Researcher: The target is the electron transfer subunit of a bacterial dihydroorotate dehydrogenase B (NAD(+)), possibly just one domain of it. The binder is a 119-residue nanobody.

Target sequence: MTQYQTLAEVVKKEQIAADIFRLTLRAPEIAGCARPGQFVMVRAMAGIDPLLRRPFSIHQVSSEGNIQILFKRLGKGTTLLARLEAGEQLDLVGPLGNGFDLNGPGKVCLVGGGMGIAPLYFLAREFLRQSIPPRLTVMLGARTREELVTVANDFKDLGVNDLSLATDDGTLGHHGLVLDLMGRQMAREDQWSVYTCGPHPMMKAVAEMARQNEWLCSVSLETMMACGISACLGCAIPRAGLNGNYLHVCKDGPVFDAGEVAWL

Starting nanobody: QVQLVESGGGLVQPGGSLRLSCAASGFSLSDYYNYWVRQAPGKGPEWLSHMSPDGSSIKYTDSVKGRFTISRDNAKNTLYLQMNSLKPDDTAVYYCVAAKPYSPRNVYWGQGTQVTVSS

The predicted pose of the binder on its target:
Amino acid sequence: MTQYQTLAEVVKKEQIAADIFRLTLRAPEIAGCARPGQFVMVRAMAGIDPLLRRPFSIHQVSSEGNIQILFKRLGKGTTLLARLEAGEQLDLVGPLGNGFDLNGPGKVCLVGGGMGIAPLYFLAREFLRQSIPPRLTVMLGARTREELVTVANDFKDLGVNDLSLATDDGTLGHHGLVLDLMGRQMAREDQWSVYTCGPHPMMKAVAEMARQNEWLCSVSLETMMACGISACLGCAIPRAGLNGNYLHVCKDGPVFDAGEVAWL
Amino acid sequence: QVQLVESGGGLVQPGGSLRLSCAASGFSLSDYYNYWVRQAPGKGPEWLSHMSPDGSSIKYTDSVKGRFTISRDNAKNTLYLQMNSLKPDDTAVYYCVAAKPYSPRNVYWGQGTQVTVSS
């Protein structure tokens, strides 16, 4: 797998909600070969310690050689990233990981929650760029309107015509869970290829619905990566099966078939 | 190498019948979900029917229920679609597809066979 280490110039930083940021980074080698579902390892601090790198899903690429990452300010590393300004440099390694497979039959449904929306934007773009795009349905969930509205508009601007939204507090779209939208809008007699990324309970429920309906289902477990370099046990997950081993999200994923994962 | 090859397409009049065949090589159809999918001009792919690996689950989209029948001959490693009461709206390229259970990976497509329903 081809990967690059580069000092990427920060082209732009956007604050799209109180604690949510989007960085546009000049990384033409990564942008040229990245696939949806892949990630970059980002060094927010100086030093050679591998634990100073954090994984972020690639949110978008551009023909000008830029990539984007989307993140929530949750700790020291993401606070440092949120302070970067245009013209500063950021140490990147990527693209890394196994991306989504777009070849499934039937209608396509993307189900994203919280920061799990990040890789699904790139995926939607790649589906829409096919010479004849599939029927594409996108369902996005967040806590509030503020957390969701900008990204939802980005999906609309991309050309997603079938976009449904849910917020926990009801301030945008359906008041409730994105799973409620799936129950209402996805006919069980249809064949779907489902792609999901978000909170573990959401992905578990999506995977179970897909299993019951004999739909194809990919999950991105990018939200479960900690170090991204196999230096910690935080990305080890049980493999499905009676004598299943462990899967490591940073090595074997972040994208898996839902059937490979033991949903505990 | 894995291959799916469709045959049996052609021109028929409305109300007519056709039987499509899909011969698989390099793998057993009974280890995969097997699908029929069609693509009409200028439209995206439309799933029509599938059969589970052991053959115990068969499903159809509403527009073909009662008119189309999926079947499989495991000894010949061949999937079939019997199409009856054909309508002009059935005009499309028809594809055979195989995928591992519950997996969007390892999805194999045939080259397609043209079906044209015209008066």

Where does the nanobody sit?

Modeller: On a surface of strands, loops and part of a helix. The target offers nonpolar patches at Pro105 and Leu216, among acidic residues such as Glu189, Glu214 and Asp257. Numbering is sequential along each chain, with no antibody scheme. All structures and binding effects here are computed, not measured. Each mutant is compared with the baseline, the best design so far.

Researcher: The binder's Lys59, in CDR2, forms a salt bridge with target Glu214 and a hydrogen bond to the Asn213 backbone. Gain, loss or no change from p.Lys59Asn?

Modeller: A large predicted loss. Asparagine only grazes Glu214, probably because it lacks both the reach and the positive charge of lysine. The starting design stays.

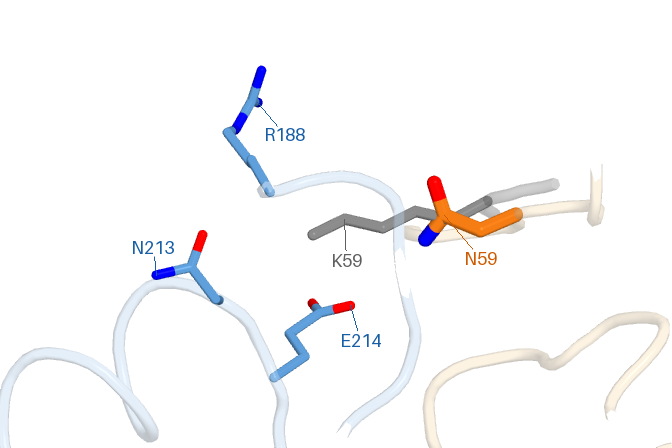
The p.Lys59Asn site with target Arg188, Asn213 and Glu214, showing the old side chain in gray, the new in orange and target residues in blue. In every panel, a dashed line is a polar contact in that particular model; a bond that most other predictions lack is treated as absent in the text.

Researcher: In CDR3, Tyr102 hydrogen-bonds to the backbone of target Ala207 and lies against a patch including Ala210, Arg211 and Cys217. Where does p.Tyr102Asn belong: stronger binder, weaker binder or no change?

Modeller: Stronger binder, by prediction, and it becomes the baseline. Asn102 rests on target Gly259 and bonds through its backbone to Asp257, although binder Tyr33 and Ser103 lose hydrogen bonds. Removing the ring may let the loop settle differently.

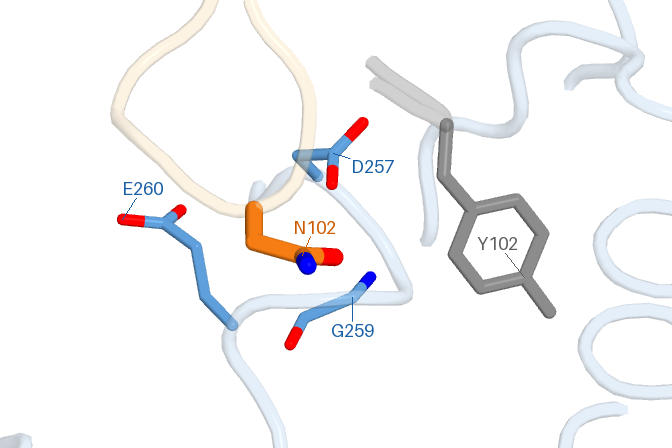
The p.Tyr102Asn site with target Asp257, Gly259 and Glu260, the old binder laid onto the new pose.

Researcher: Tyr35 in CDR1 leans on target Pro105 and Gln191. Would you expect p.Tyr35His to loosen the hold?

Modeller: No, the modelled hold is about the same, and tyrosine stays. Histidine keeps both contacts, suggesting that another flat ring can serve here. Elsewhere, some contacts form and others disappear.

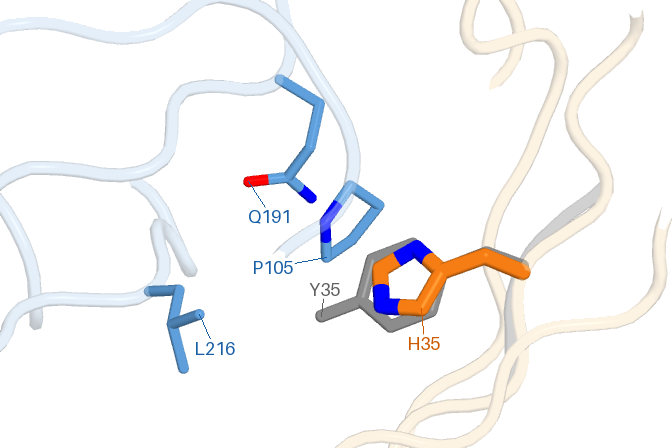
The replacement p.Tyr35His beside target Pro105, Gln191 and Leu216.

Researcher: Tyr33, also in CDR1, rests against target Glu214. Is binding gained or reduced with p.Tyr33Phe?

Modeller: Reduced, in the prediction. Phenylalanine still meets Glu214, and this baseline has no Tyr33 hydrogen bond to lose, so the contacts don't explain the drop.

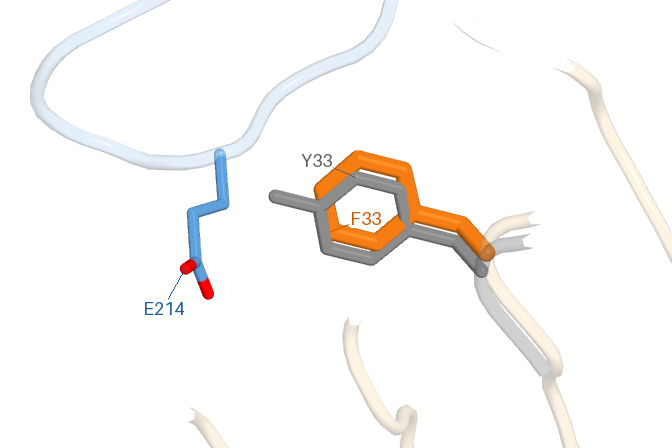
The replacement p.Tyr33Phe next to target Glu214.

Researcher: Arg105 in CDR3 currently hydrogen-bonds to the backbone of target Gly99 and lies against Asp101. Does the p.Arg105Thr mutant bind less well than the baseline?

Modeller: Yes, it is predicted to bind less well. Threonine merely brushes target Asp101, Ser218, Phe256 and Asp257. A long, positive side chain probably suits this acidic neighbourhood better.

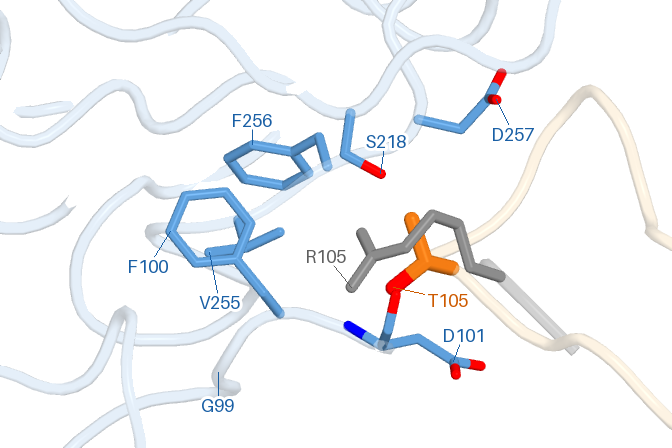
The p.Arg105Thr site among target Gly99, Asp101, Ser218, Phe256 and Asp257.

Researcher: The binder's Ala99, in CDR3, touches target Leu216. Is the design improved by p.Ala99Phe?

Modeller: It appears not; computed binding hardly changes, so alanine stays. The much larger ring meets the same leucine and finds no new partner, which may be why it adds nothing.

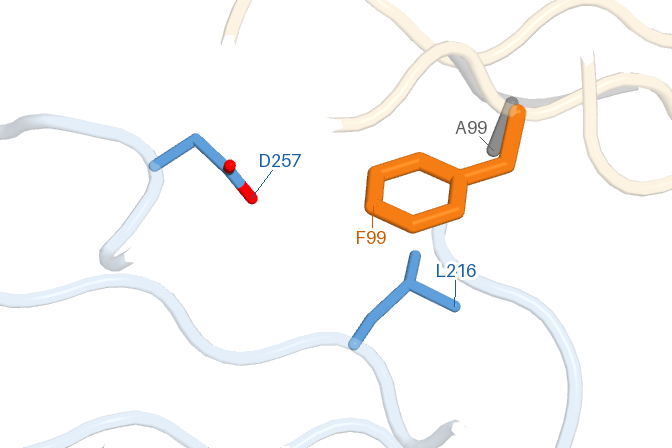
The replacement p.Ala99Phe with target Leu216 and Asp257.

Researcher: Binder Asn102 has its backbone bond to target Asp257 and its contact with Gly259. Gain, loss or no change from p.Asn102Thr?

Modeller: A predicted loss. Threonine gives up that bond and only skims Asp257, Gly259 and Glu260. Branching right beside the backbone may disfavor the loop shape that the bond needs.

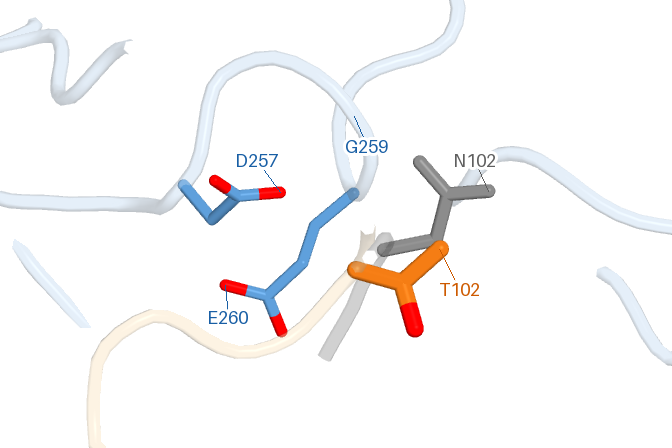
The replacement p.Asn102Thr near target Asp257, Gly259 and Glu260.

Researcher: From the same asparagine and contacts, how would you sort p.Asn102Arg: stronger, weaker or no change?

Modeller: Essentially no predicted change, so asparagine remains. Arginine keeps the backbone bond to target Asp257 and adds hydrogen bonds to the Ala240 and Gly259 backbones. Alongside threonine, this suggests that backbone placement matters more here than side-chain length.

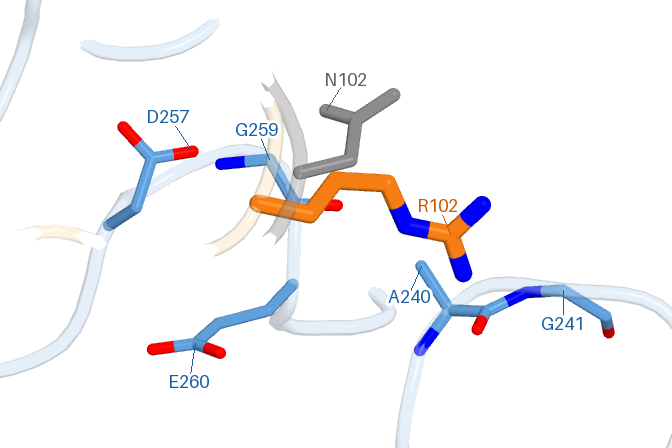
The replacement p.Asn102Arg with target Ala240, Asp257 and Gly259.

Researcher: Pro104 in CDR3 sits against target Glu260. Would you expect p.Pro104Gly to loosen the hold?

Modeller: No, it tightens the modelled hold and joins Asn102 in the baseline. The glycine backbone hydrogen-bonds to target Ser218, Asp257 and the Cys217 backbone, while binder Tyr33 regains its bond to Glu214. Proline is rigid and has no amide hydrogen, so replacing it plausibly lets the loop pair with the target strand.

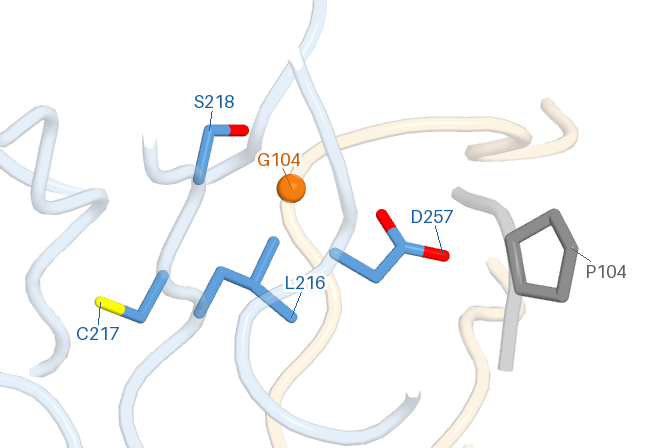
The p.Pro104Gly site with target Leu216, Cys217, Ser218 and Asp257, the old binder laid onto the new pose.

Researcher: Now consider p.Tyr35Ser, p.His50Tyr, p.Asn102Ile and p.Asn106Ser together. Tyr35 contacts target Pro105 and Gln191, and His50 in CDR2 hydrogen-bonds to Glu214. In CDR3, Asn102 touches target Arg211 and pairs with the Ala258 and Gly259 backbones, while Asn106 grazes Asp101 and Asp257. Is binding gained or reduced?

Modeller: Greatly reduced, by prediction. The mutant cannot be placed reliably on the target, so there are no new contacts to interpret, and no single replacement can be blamed.

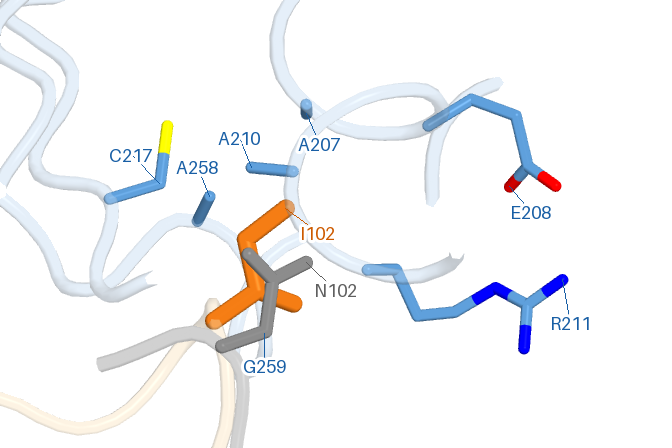
The p.Asn102Ile site with target Arg211, Ala258 and Gly259, the mutant laid onto the earlier design's pose.

Researcher: With Asn102 still against target Arg211, Ala258 and Gly259, p.Asn102Tyr restores the starting residue. Does this mutant bind less well than the baseline?

Modeller: Yes, less well in the model. Tyrosine lies against target Arg211 and Glu214 but loses the backbone pairing, and binder Ser103 loses its backbone bond to Cys217. Again, the ring seems to alter how the loop sits.

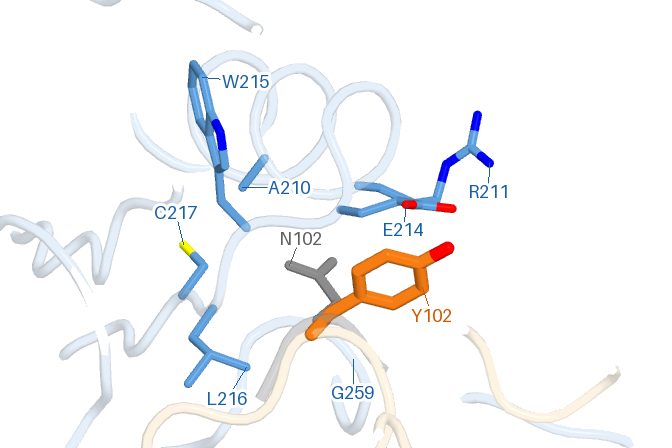
The replacement p.Asn102Tyr among target Arg211, Glu214, Cys217 and Gly259.

Researcher: Ser52 in CDR2 skims target Glu214. In CDR3, Val97 touches target Pro105, Val107 touches target Gly104, and Arg105 now engages Val255, Phe256 and Asp257, with a salt bridge to Glu260. Is the binder improved by combining p.Ser52Val, p.Val97Ile, p.Arg105Lys and p.Val107Thr?

Modeller: It appears not; predicted binding worsens. Val52 meets target Glu214, but Ile97 scarcely contacts Pro105. Lys105 shifts to target Asp101, and Thr107 engages Asp101 and Asn103. Binder Tyr33 also loses its hydrogen bond to Glu214, and Lys59 its salt bridge. The lost polar contacts may contribute, but the replacements' effects can't be separated.

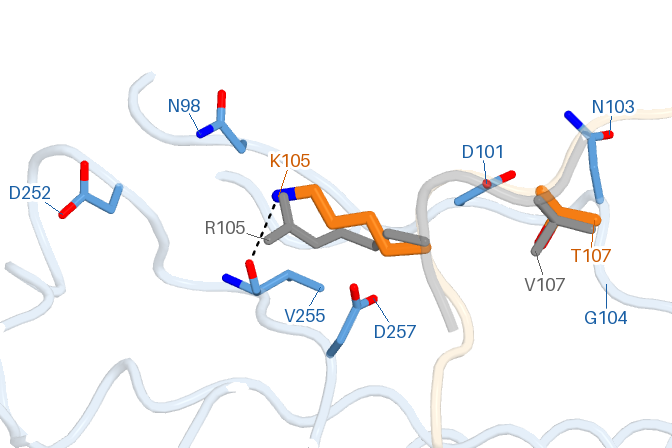
The replacements p.Arg105Lys and p.Val107Thr with target Asp101, Asn103, Gly104, Val255 and Asp257.

Researcher: In the baseline, Lys59 retains its salt bridge to target Glu214. Gain, loss or no change from p.Lys59Gln?

Modeller: A large computed loss. Glutamine makes only glancing contact with Glu214. It is longer than asparagine but equally neutral, which points toward the missing charge.

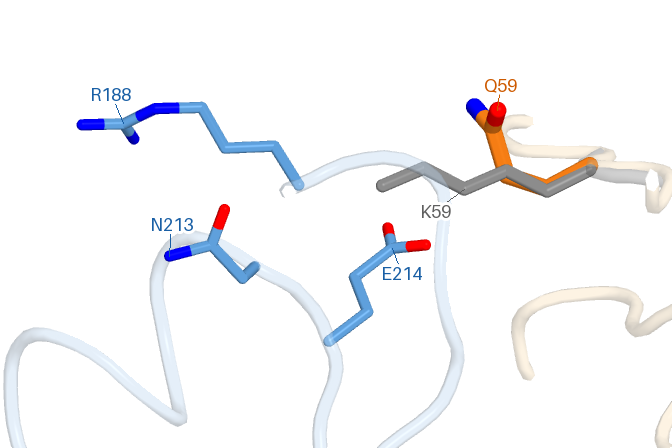
The replacement p.Lys59Gln beside target Arg188, Asn213 and Glu214.

Researcher: Binder Tyr35 still spans target Pro105 and Gln191. Which bin for p.Tyr35Leu: stronger, weaker or no change?

Modeller: Weaker, as modelled. Leucine keeps Gln191 but loses Pro105, and binder Arg105 loses its salt bridge to Glu260. Since histidine is tolerated earlier, a flat ring against the proline is probably what counts.

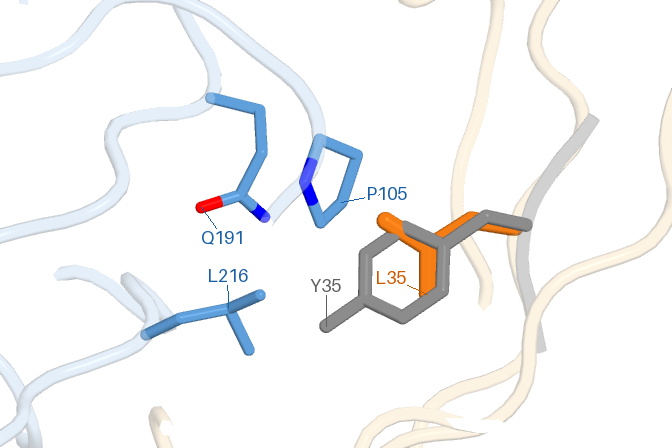
The replacement p.Tyr35Leu with target Pro105, Gln191 and Leu216.

Researcher: Returning to the lysine paired with target Glu214, would you expect p.Lys59Thr to loosen the hold?

Modeller: Yes, the predicted hold loosens sharply. Threonine forms no salt bridge and just brushes target Glu189. All three shorter, neutral replacements fit the idea that this acidic patch favors a long, positive side chain.

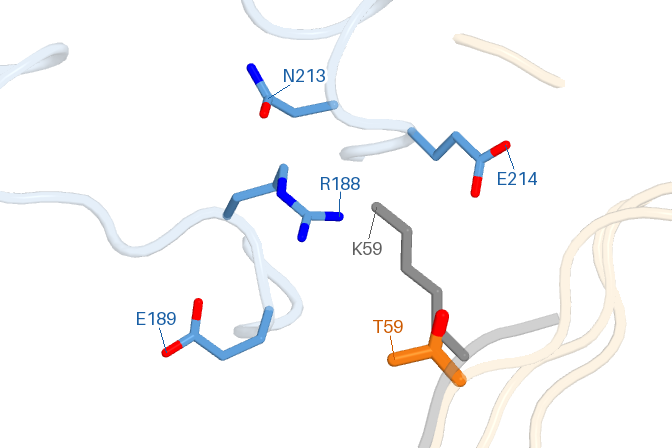
The replacement p.Lys59Thr near target Arg188, Glu189, Asn213 and Glu214.

Researcher: Take p.Tyr33Phe, p.Asn102Tyr, p.Gly104Leu and p.Asn106His together. Binder Tyr33 hydrogen-bonds to target Glu214, and Asn102 pairs with Ala258 and Gly259. Binder Gly104 bonds to Cys217, Ser218 and Asp257, while Asn106 hardly reaches the target. Is binding gained or reduced?

Modeller: Gained, by prediction, and all four enter the baseline. Leu104 lies across target Ser193, Tyr195, Leu216, Cys217 and Ser218, keeping a backbone bond to Asp257. Phe33 meets target Glu214, Tyr102 meets Arg211 and Glu214, and His106 grazes Asp257. Lys59 loses its salt bridge, so that particular pairing seems dispensable here.

Leucine covering the strand surface is a plausible explanation, but no mutant isolates it. Phe33 and Tyr102 each weaken predicted binding as single replacements in earlier baselines, so they are either outweighed or behave differently in this company.

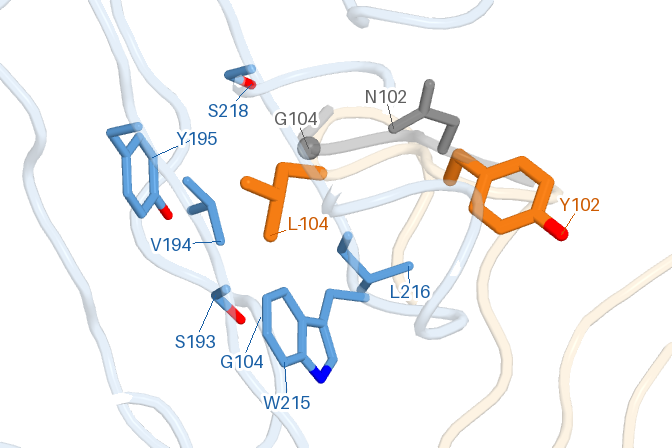
The replacements p.Asn102Tyr and p.Gly104Leu with target Ser193, Tyr195, Leu216 and Ser218.

Researcher: Pro53 in CDR2 has no consistent contact with the target. Does the p.Pro53Val mutant bind less well than the baseline?

Modeller: No, it is predicted to bind better, and it is kept. Valine makes no lasting contact either, but binder Phe33 now reaches target Leu216, framework Val37 reaches Pro105, and His50 reaches Gln191. The effect is presumably indirect, perhaps through a less constrained CDR2.

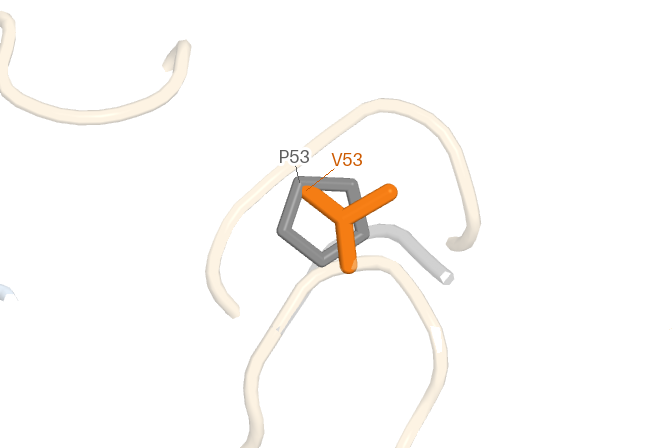
The p.Pro53Val site, with no target residue close enough to be drawn.

Researcher: Which design is best overall?

Modeller: That one. It differs from the start by p.Tyr33Phe, p.Pro53Val, p.Pro104Leu and p.Asn106His, with position 102 back at tyrosine. Its predicted binding is far better than the starting design's, and its interface is modelled with confidence.

Final sequence: QVQLVESGGGLVQPGGSLRLSCAASGFSLSDYFNYWVRQAPGKGPEWLSHMSVDGSSIKYTDSVKGRFTISRDNAKNTLYLQMNSLKPDDTAVYYCVAAKPYSLRHVYWGQGTQVTVSS

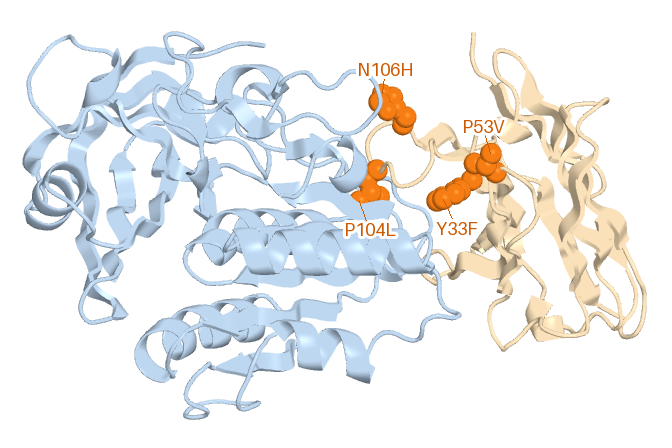
The whole final complex, with the target pale blue, the binder pale orange and side chains that differ from the start as orange spheres.

Researcher: What does this target want from a binder?

Modeller: The predictions most clearly favor lysine at binder position 59, which ends up against target Glu189 and bonded to the Arg188 and Asn213 backbones. They also favor a ring at 35 against target Pro105, and arginine over threonine at 105, near Val255 and Asp257. Framework Trp47 and Trp109 add packing, though no mutant tests them.

In CDR3, they favor a backbone that can hydrogen-bond around target Cys217 and Asp257. Positions 102 and 104 are best chosen together: asparagine beats tyrosine alongside glycine, while the best design pairs tyrosine with a leucine covering the target strands. Valine at 53 helps without touching the target.

They argue against short neutral residues at 59, leucine at 35, threonine at 102, proline at 53 or 104, and removing the Tyr33 hydroxyl on its own. Extra bulk at 99 brings no expected benefit.